User: The target is an Arc-like DNA binding domain-containing protein from Gammaproteobacteria.

Target sequence: MDEAMKNKDSNSRTAPKVMVRLNSQCHEGLTDLAQQHGRSMNAECVMGLISWLDHQKRCAVIRKMLISQLDEADVAVLLAKLPVVTEEPGLASDKISTMLRYTPYIRDRMAEQAKSHEVSVHSMLLTALAWWVNVSRQVNALLEAIIDQGGALQAQLLDQPARSAA

Starting minibinder: DLEDELDEIYDEYDEIFEDKPLSKSELLSLLEELSERLKPVAKKRNVDPDSPRYVDEFLKEVIRRLQ

Backbone model:
Amino acid sequence: MDEAMKNKDSNSRTAPKVMVRLNSQCHEGLTDLAQQHGRSMNAECVMGLISWLDHQKRCAVIRKMLISQLDEADVAVLLAKLPVVTEEPGLASDKISTMLRYTPYIRDRMAEQAKSHEVSVHSMLLTALAWWVNVSRQVNALLEAIIDQGGALQAQLLDQPARSAA
Amino acid sequence: DLEDELDEIYDEYDEIFEDKPLSKSELLSLLEELSERLKPVAKKRNVDPDSPRYVDEFLKEVIRRLQ
């Protein structure tokens, strides 16, 4: 049953489409993430929607794991510096229309979730995409901090080489 | 059902660092283990080829950057 519907919907000409009006902060965040990840804006949005629908715990678990590698006080400072994207209504001139092409799975799940939360599908999409930008920025910042910490430790070890010790 | 499978896997890892801090080597091992455990779930989804490979691609990038 589901395979037949998926096969039909894998045709790009019949794939579900929706116009999403993103505020500039969210649009900028998605654009930056897409460029960083080497994928199209549409592909980045699809990744975010699937992560929102099925993998929110993945992001939370990875975030916890990364935080465990850093000083708690440093994490608090690092994360407080990050811009936070909200889905609050902005000025009309602040909104950027983006055509989003995805799958019947995403369409149906987002519609179900929107109904459950008593909001429009568009509002639910905005919530999911803002969340993706925010969580991805946190993960990226934590990764950069861990990488920088490793580099500093390696430089210290190189400055104080073990002398003929055992 | 798929959500339940994923939640069960993620819940297992959510508890790991409550008891003790992890070394970077231990973290990488856990991330690799998680990546392997998610592969059968990803196969079951039969995701549209135009969509990103959800958890697997994200997790692989995290692992790559930590190495």

Reply: All structures and changes in binding here are predictions, not measurements.

User: True or false: the binder substitution Pro21→Arg changes binding very little.

Reply: False; predicted binding improves. The loop proline has no lasting contact, whereas arginine rests against the target's Gln69, hydrogen-bonds to its backbone and forms a salt bridge with Asp71. Its reach and positive charge probably suit this acidic spot. This candidate becomes the incumbent.

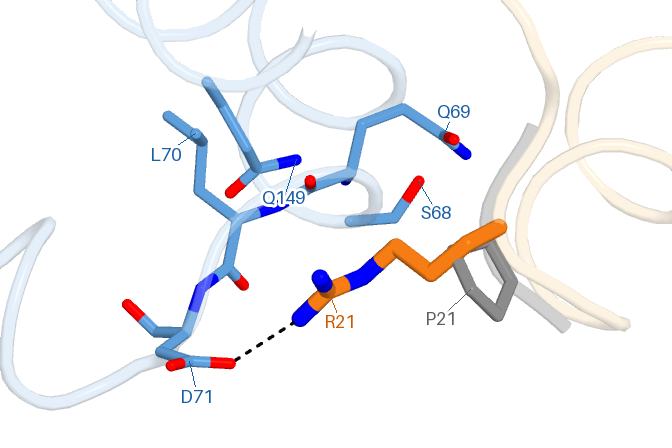
Pro21→Arg near target Gln69 and Asp71, with the old side chain gray, the new one orange and target residues blue. Here and below, any dashes link polar atoms that lie close in one sampled model; only those that persist from model to model count as bonds in the text.

User: Would Lys20→Leu hurt the binder's grip?

Reply: Yes, modelled binding weakens sharply. This loop lysine hydrogen-bonds through its backbone to the target's Gln69. Leucine could in principle do likewise, but the candidate cannot be placed reliably, so the cause is unclear.

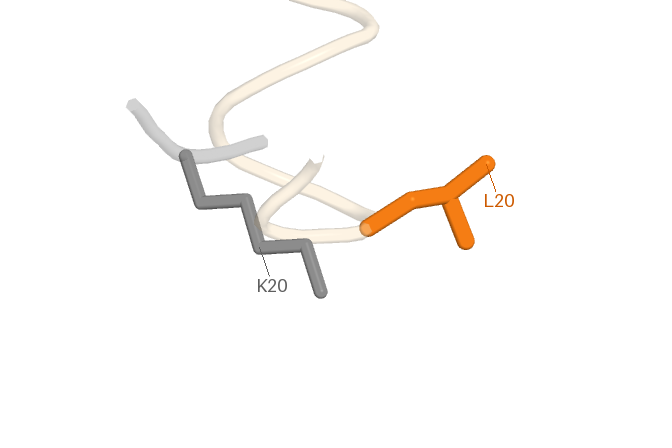
Lys20→Leu, overlaid on the incumbent's pose.

User: Does Pro52→Lys improve binding, or is it a liability?

Reply: It's a predicted liability. The loop proline lies against the target's Ile50 and makes a backbone hydrogen bond to His55. Lysine loses both and the binder shifts, suggesting that the rigid ring holds the loop in place.

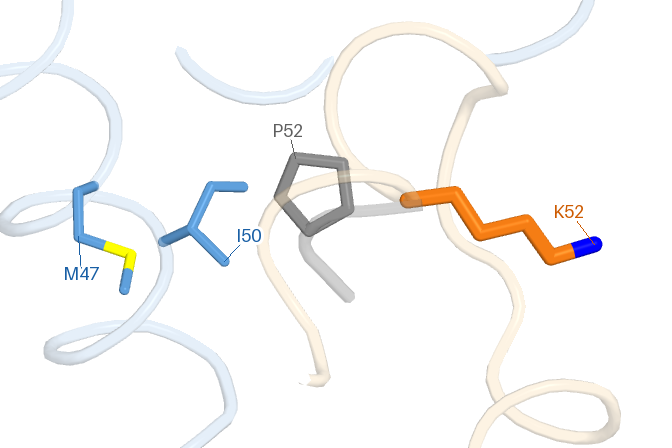
Pro52→Lys beside target Met47 and Ile50.

User: Is the Arg53→Asp candidate worse at binding than the incumbent?

Reply: Yes, it is predicted to be far worse. This loop arginine pairs with the target's Asp54, touches Tyr105 and makes a backbone hydrogen bond to His55. Aspartate keeps none of these and the binder moves, plausibly because attraction to Asp54 becomes repulsion.

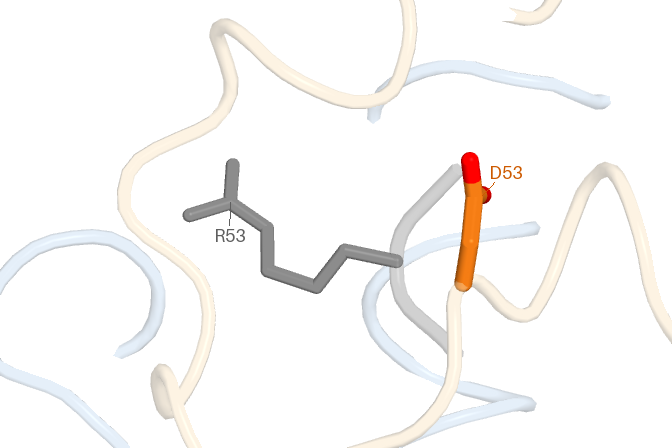
Arg53→Asp, with the incumbent overlaid on the candidate's pose.

User: True or false: Asp56→Leu makes little difference to binding.

Reply: False; computed binding deteriorates greatly. The loop aspartate only grazes the target's His55, Arg58, Cys59 and Ile62, and leucine finds no stable contact. The binder's Pro52 also loses its hydrogen bond, so aspartate may support the loop's shape.

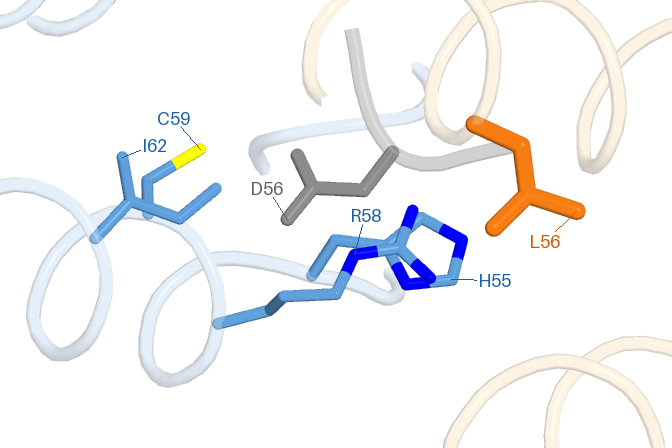
Asp56→Leu near target His55, Arg58, Cys59 and Ile62.

User: Would Leu66→Ile loosen the binder's hold?

Reply: Yes, weaker binding is expected. Both side chains sit against the target's Leu143 from the binder's third helix, so the contacts don't explain the loss.

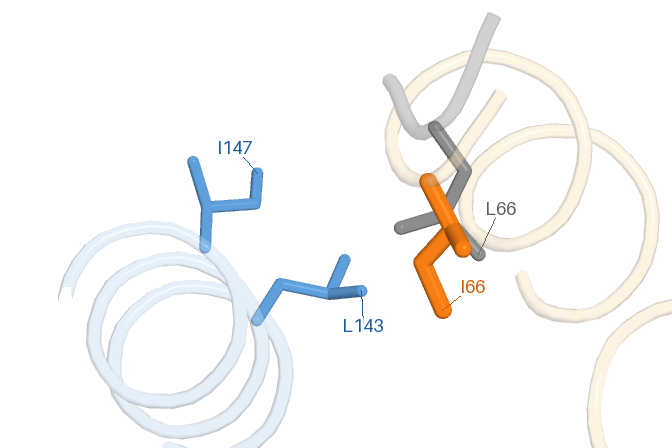
Leu66→Ile beside target Leu143 and Ile147.

User: Is Arg65→Leu a help or a liability?

Reply: A liability, by the prediction. Leucine keeps this third-helix position against the target's Leu143 but gives up a salt bridge to Glu144, while the binder's Glu57 leaves the target's Trp132. Either loss could contribute.

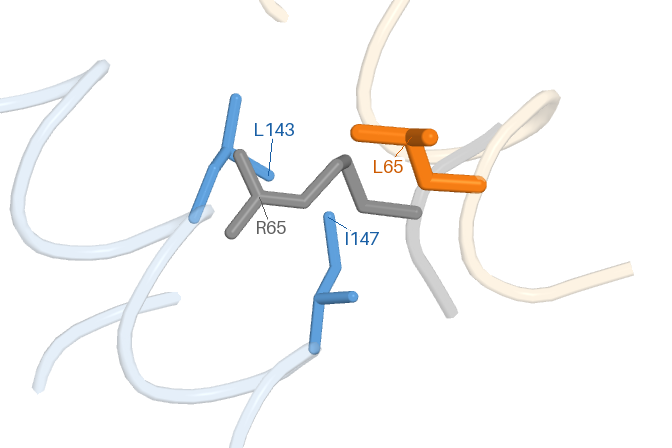
Arg65→Leu beside target Leu143 and Ile147.

User: Does the Glu61→Asp candidate bind worse than the incumbent?

Reply: Yes, much worse in the model. Glutamate reaches from the third helix to the target's His37, while the shorter aspartate only brushes His37 and Arg39. The binder shifts and its first helix loses contacts with the target's Arg58 and Ile62, so the damage may be partly indirect.

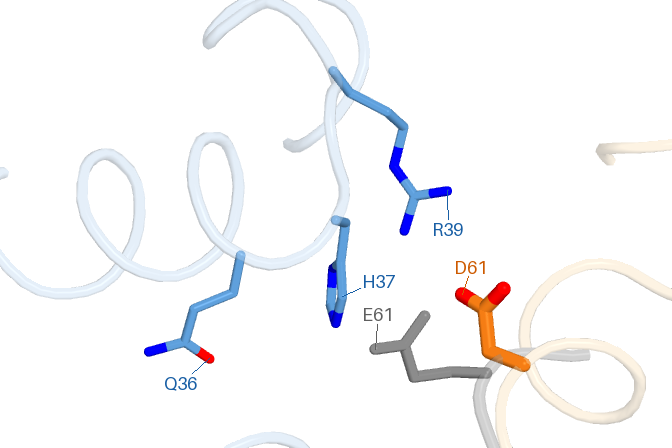
Glu61→Asp near target Gln36, His37 and Arg39.

User: True or false: Asp48→Gly leaves binding nearly unchanged.

Reply: False; predicted binding falls steeply. Aspartate has no persistent contact, and glycine merely skims the target's Tyr105. Glycine's flexibility may unsettle this loop, since the binder's Pro52 loses its hydrogen bond to the target's His55.

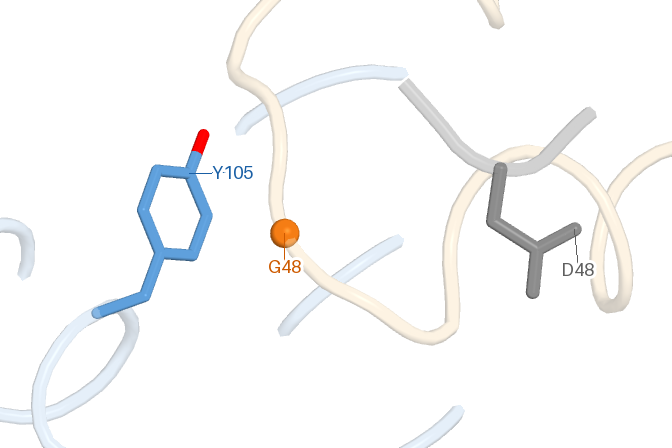
Asp48→Gly near target Tyr105.

User: Would Val55→Ile hurt the binder's grip?

Reply: No, it is predicted to improve it. Both loop residues scarcely reach the target's His55, and the contacts offer no explanation for the gain. Ile55 joins Arg21 in the incumbent.

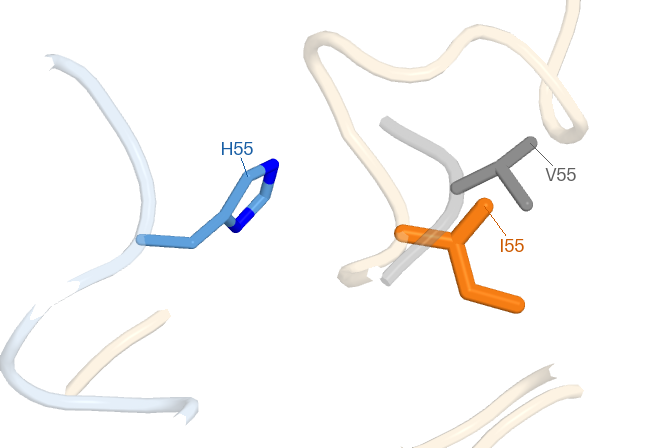
Val55→Ile beside target His55.

User: Does Leu59→Tyr improve binding, or set it back?

Reply: It's a large predicted setback. Leucine, in the third helix, nestles against the target's Ile62. The bulkier, more polar tyrosine may not fit, though no trustworthy arrangement of the complex emerges to show this.

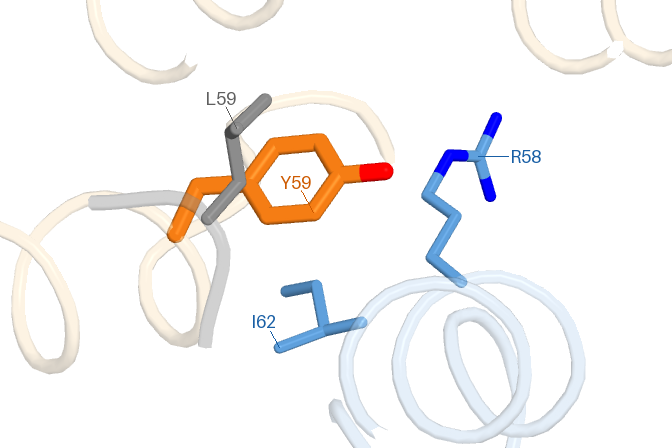
Leu59→Tyr near target Arg58 and Ile62.

User: Is the Glu57→Leu candidate a poorer binder than the incumbent?

Reply: Yes, its computed binding is weaker. This third-helix glutamate forms a salt bridge with the target's Arg39 and leans on Met47 and Trp132. Leucine retains only a faint touch on Met47, suggesting that hydrophobicity alone is not enough here.

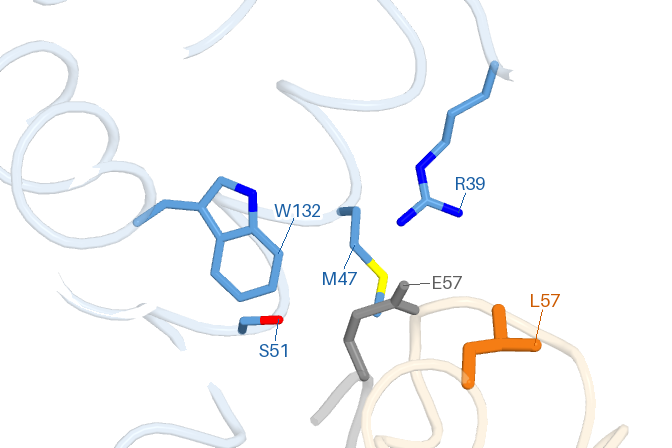
Glu57→Leu among target Arg39, Met47, Ser51 and Trp132.

User: True or false: Glu3→Gln hardly alters binding.

Reply: False; modelled binding deteriorates markedly. In the first helix, glutamate sits near the target's like-charged Asp54 but pairs with Arg58. Neutral glutamine holds no contact, so the salt bridge apparently outweighs the repulsion.

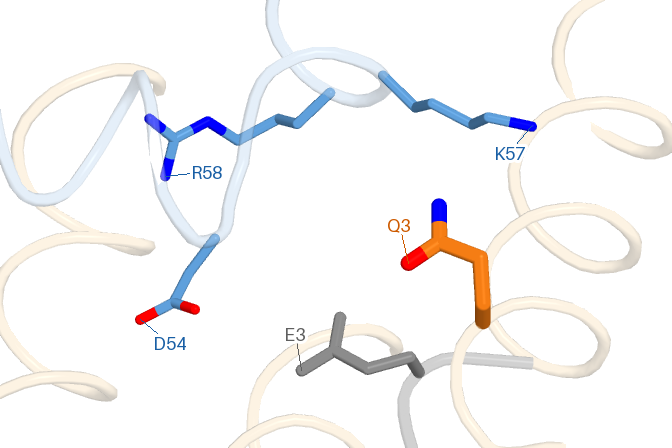
Glu3→Gln near target Asp54, Lys57 and Arg58.

User: Would Leu31→Phe weaken the binder's hold?

Reply: No, it is expected to strengthen it. From the second helix, leucine meets only the target's Met65, whereas phenylalanine spans Ile62, Met65 and Leu66. The larger ring probably covers this hydrophobic patch better, although the binder's Leu27 loses touch with Met65. Phe31 is carried forward.

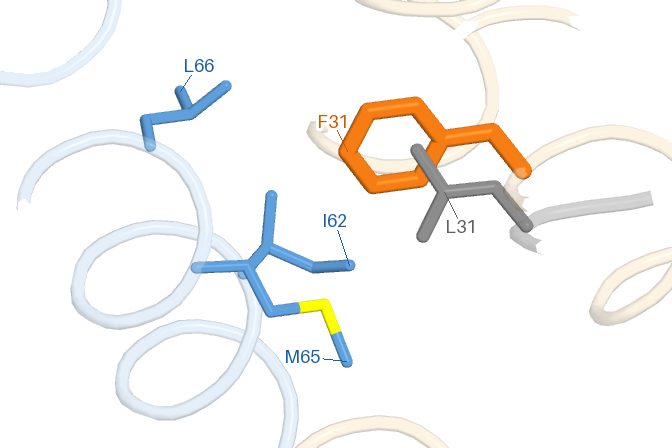
Leu31→Phe beside target Ile62, Met65 and Leu66.

User: Does Pro52→Val improve binding, or is it a liability?

Reply: It's a severe liability in the prediction. Proline now touches the target's Met47 and Ile50 and keeps its backbone bond to His55; valine loses all of this. With lysine also failing, proline's shape seems to matter more than simply being nonpolar.

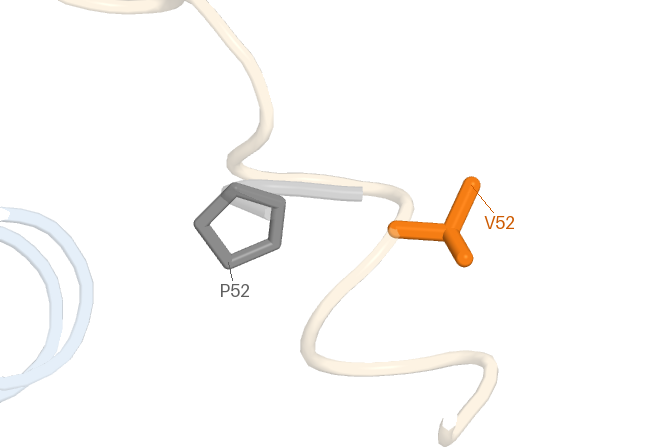
Pro52→Val, with the incumbent overlaid on the candidate's pose.

User: Is the Arg65→Val candidate worse at binding than the incumbent?

Reply: No, predicted binding is about equal, and the incumbent stays. Arginine here touches the target's Leu143 and Ile147; valine keeps Leu143, while the binder's Leu66 picks up Ile147. Unlike leucine earlier, valine has no salt bridge to forfeit in this incumbent, which may explain the difference.

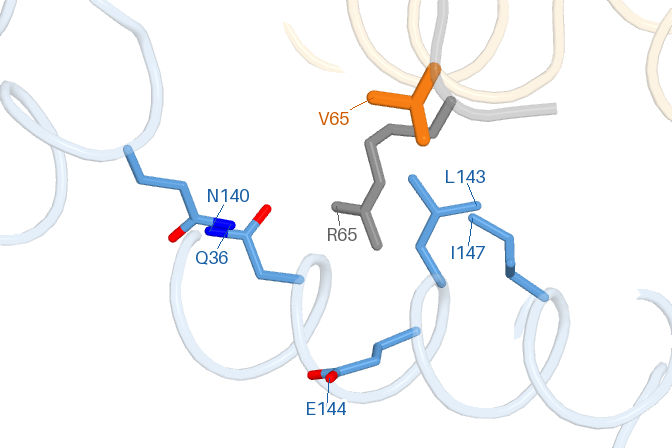
Arg65→Val near target Leu143, Glu144 and Ile147.

User: True or false: Glu57→Asp changes binding very little.

Reply: False; computed binding declines. Aspartate preserves the contacts with the target's Arg39, Met47 and Trp132, but binder Glu3 loses target Arg58, and binder Asp56 loses target Cys59. Given the leucine result too, this position may need both charge and length.

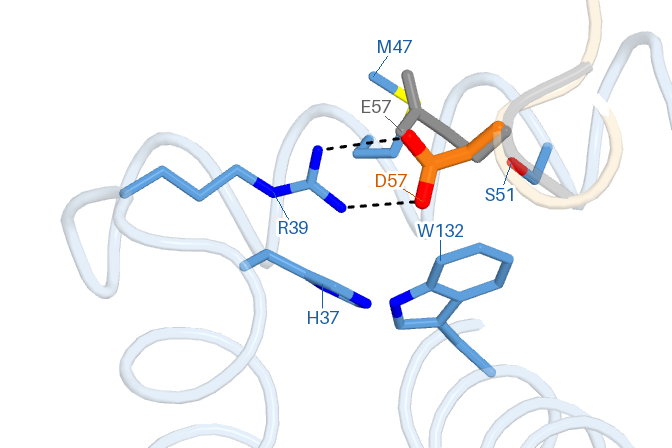
Glu57→Asp among target Arg39, Met47 and Trp132.

User: Which design comes out best?

Reply: The one carrying Pro21→Arg + Leu31→Phe + Val55→Ile. It is predicted to bind far better than the start, with a confidently modelled interface.

Final sequence: DLEDELDEIYDEYDEIFEDKRLSKSELLSLFEELSERLKPVAKKRNVDPDSPRYIDEFLKEVIRRLQ

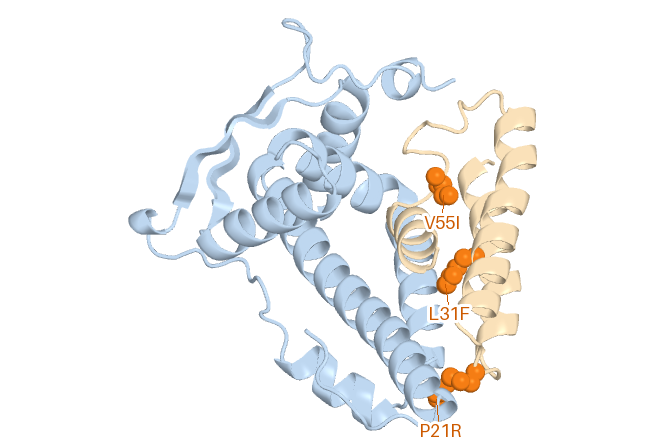
The final complex, with the target pale blue, the binder pale orange and the substituted side chains as orange spheres.

User: What does this target want from a binder?

Reply: The predictions favor a hydrophobic center, with binder Phe31 and Leu59 on the target patch around Ile62, and binder Leu66 on target Leu143. The binder's Tyr10, Phe17, Phe58 and Val62 add packing, though no candidate tests them. Around this center they favor complementary charges: binder Arg21, Glu3 and Glu57 facing target Asp71, Arg58 and Arg39, respectively.

In the binder loop near the target's His55, they prefer Asp48, Pro52, Arg53, Ile55 and Asp56, several of which make little direct contact. Binder position 65 accepts arginine or valine. The predictions argue against shortening the binder's Glu57 or Glu61, neutralizing Glu3 or Glu57, and placing leucine at 20 or 65, tyrosine at 59 or isoleucine at 66.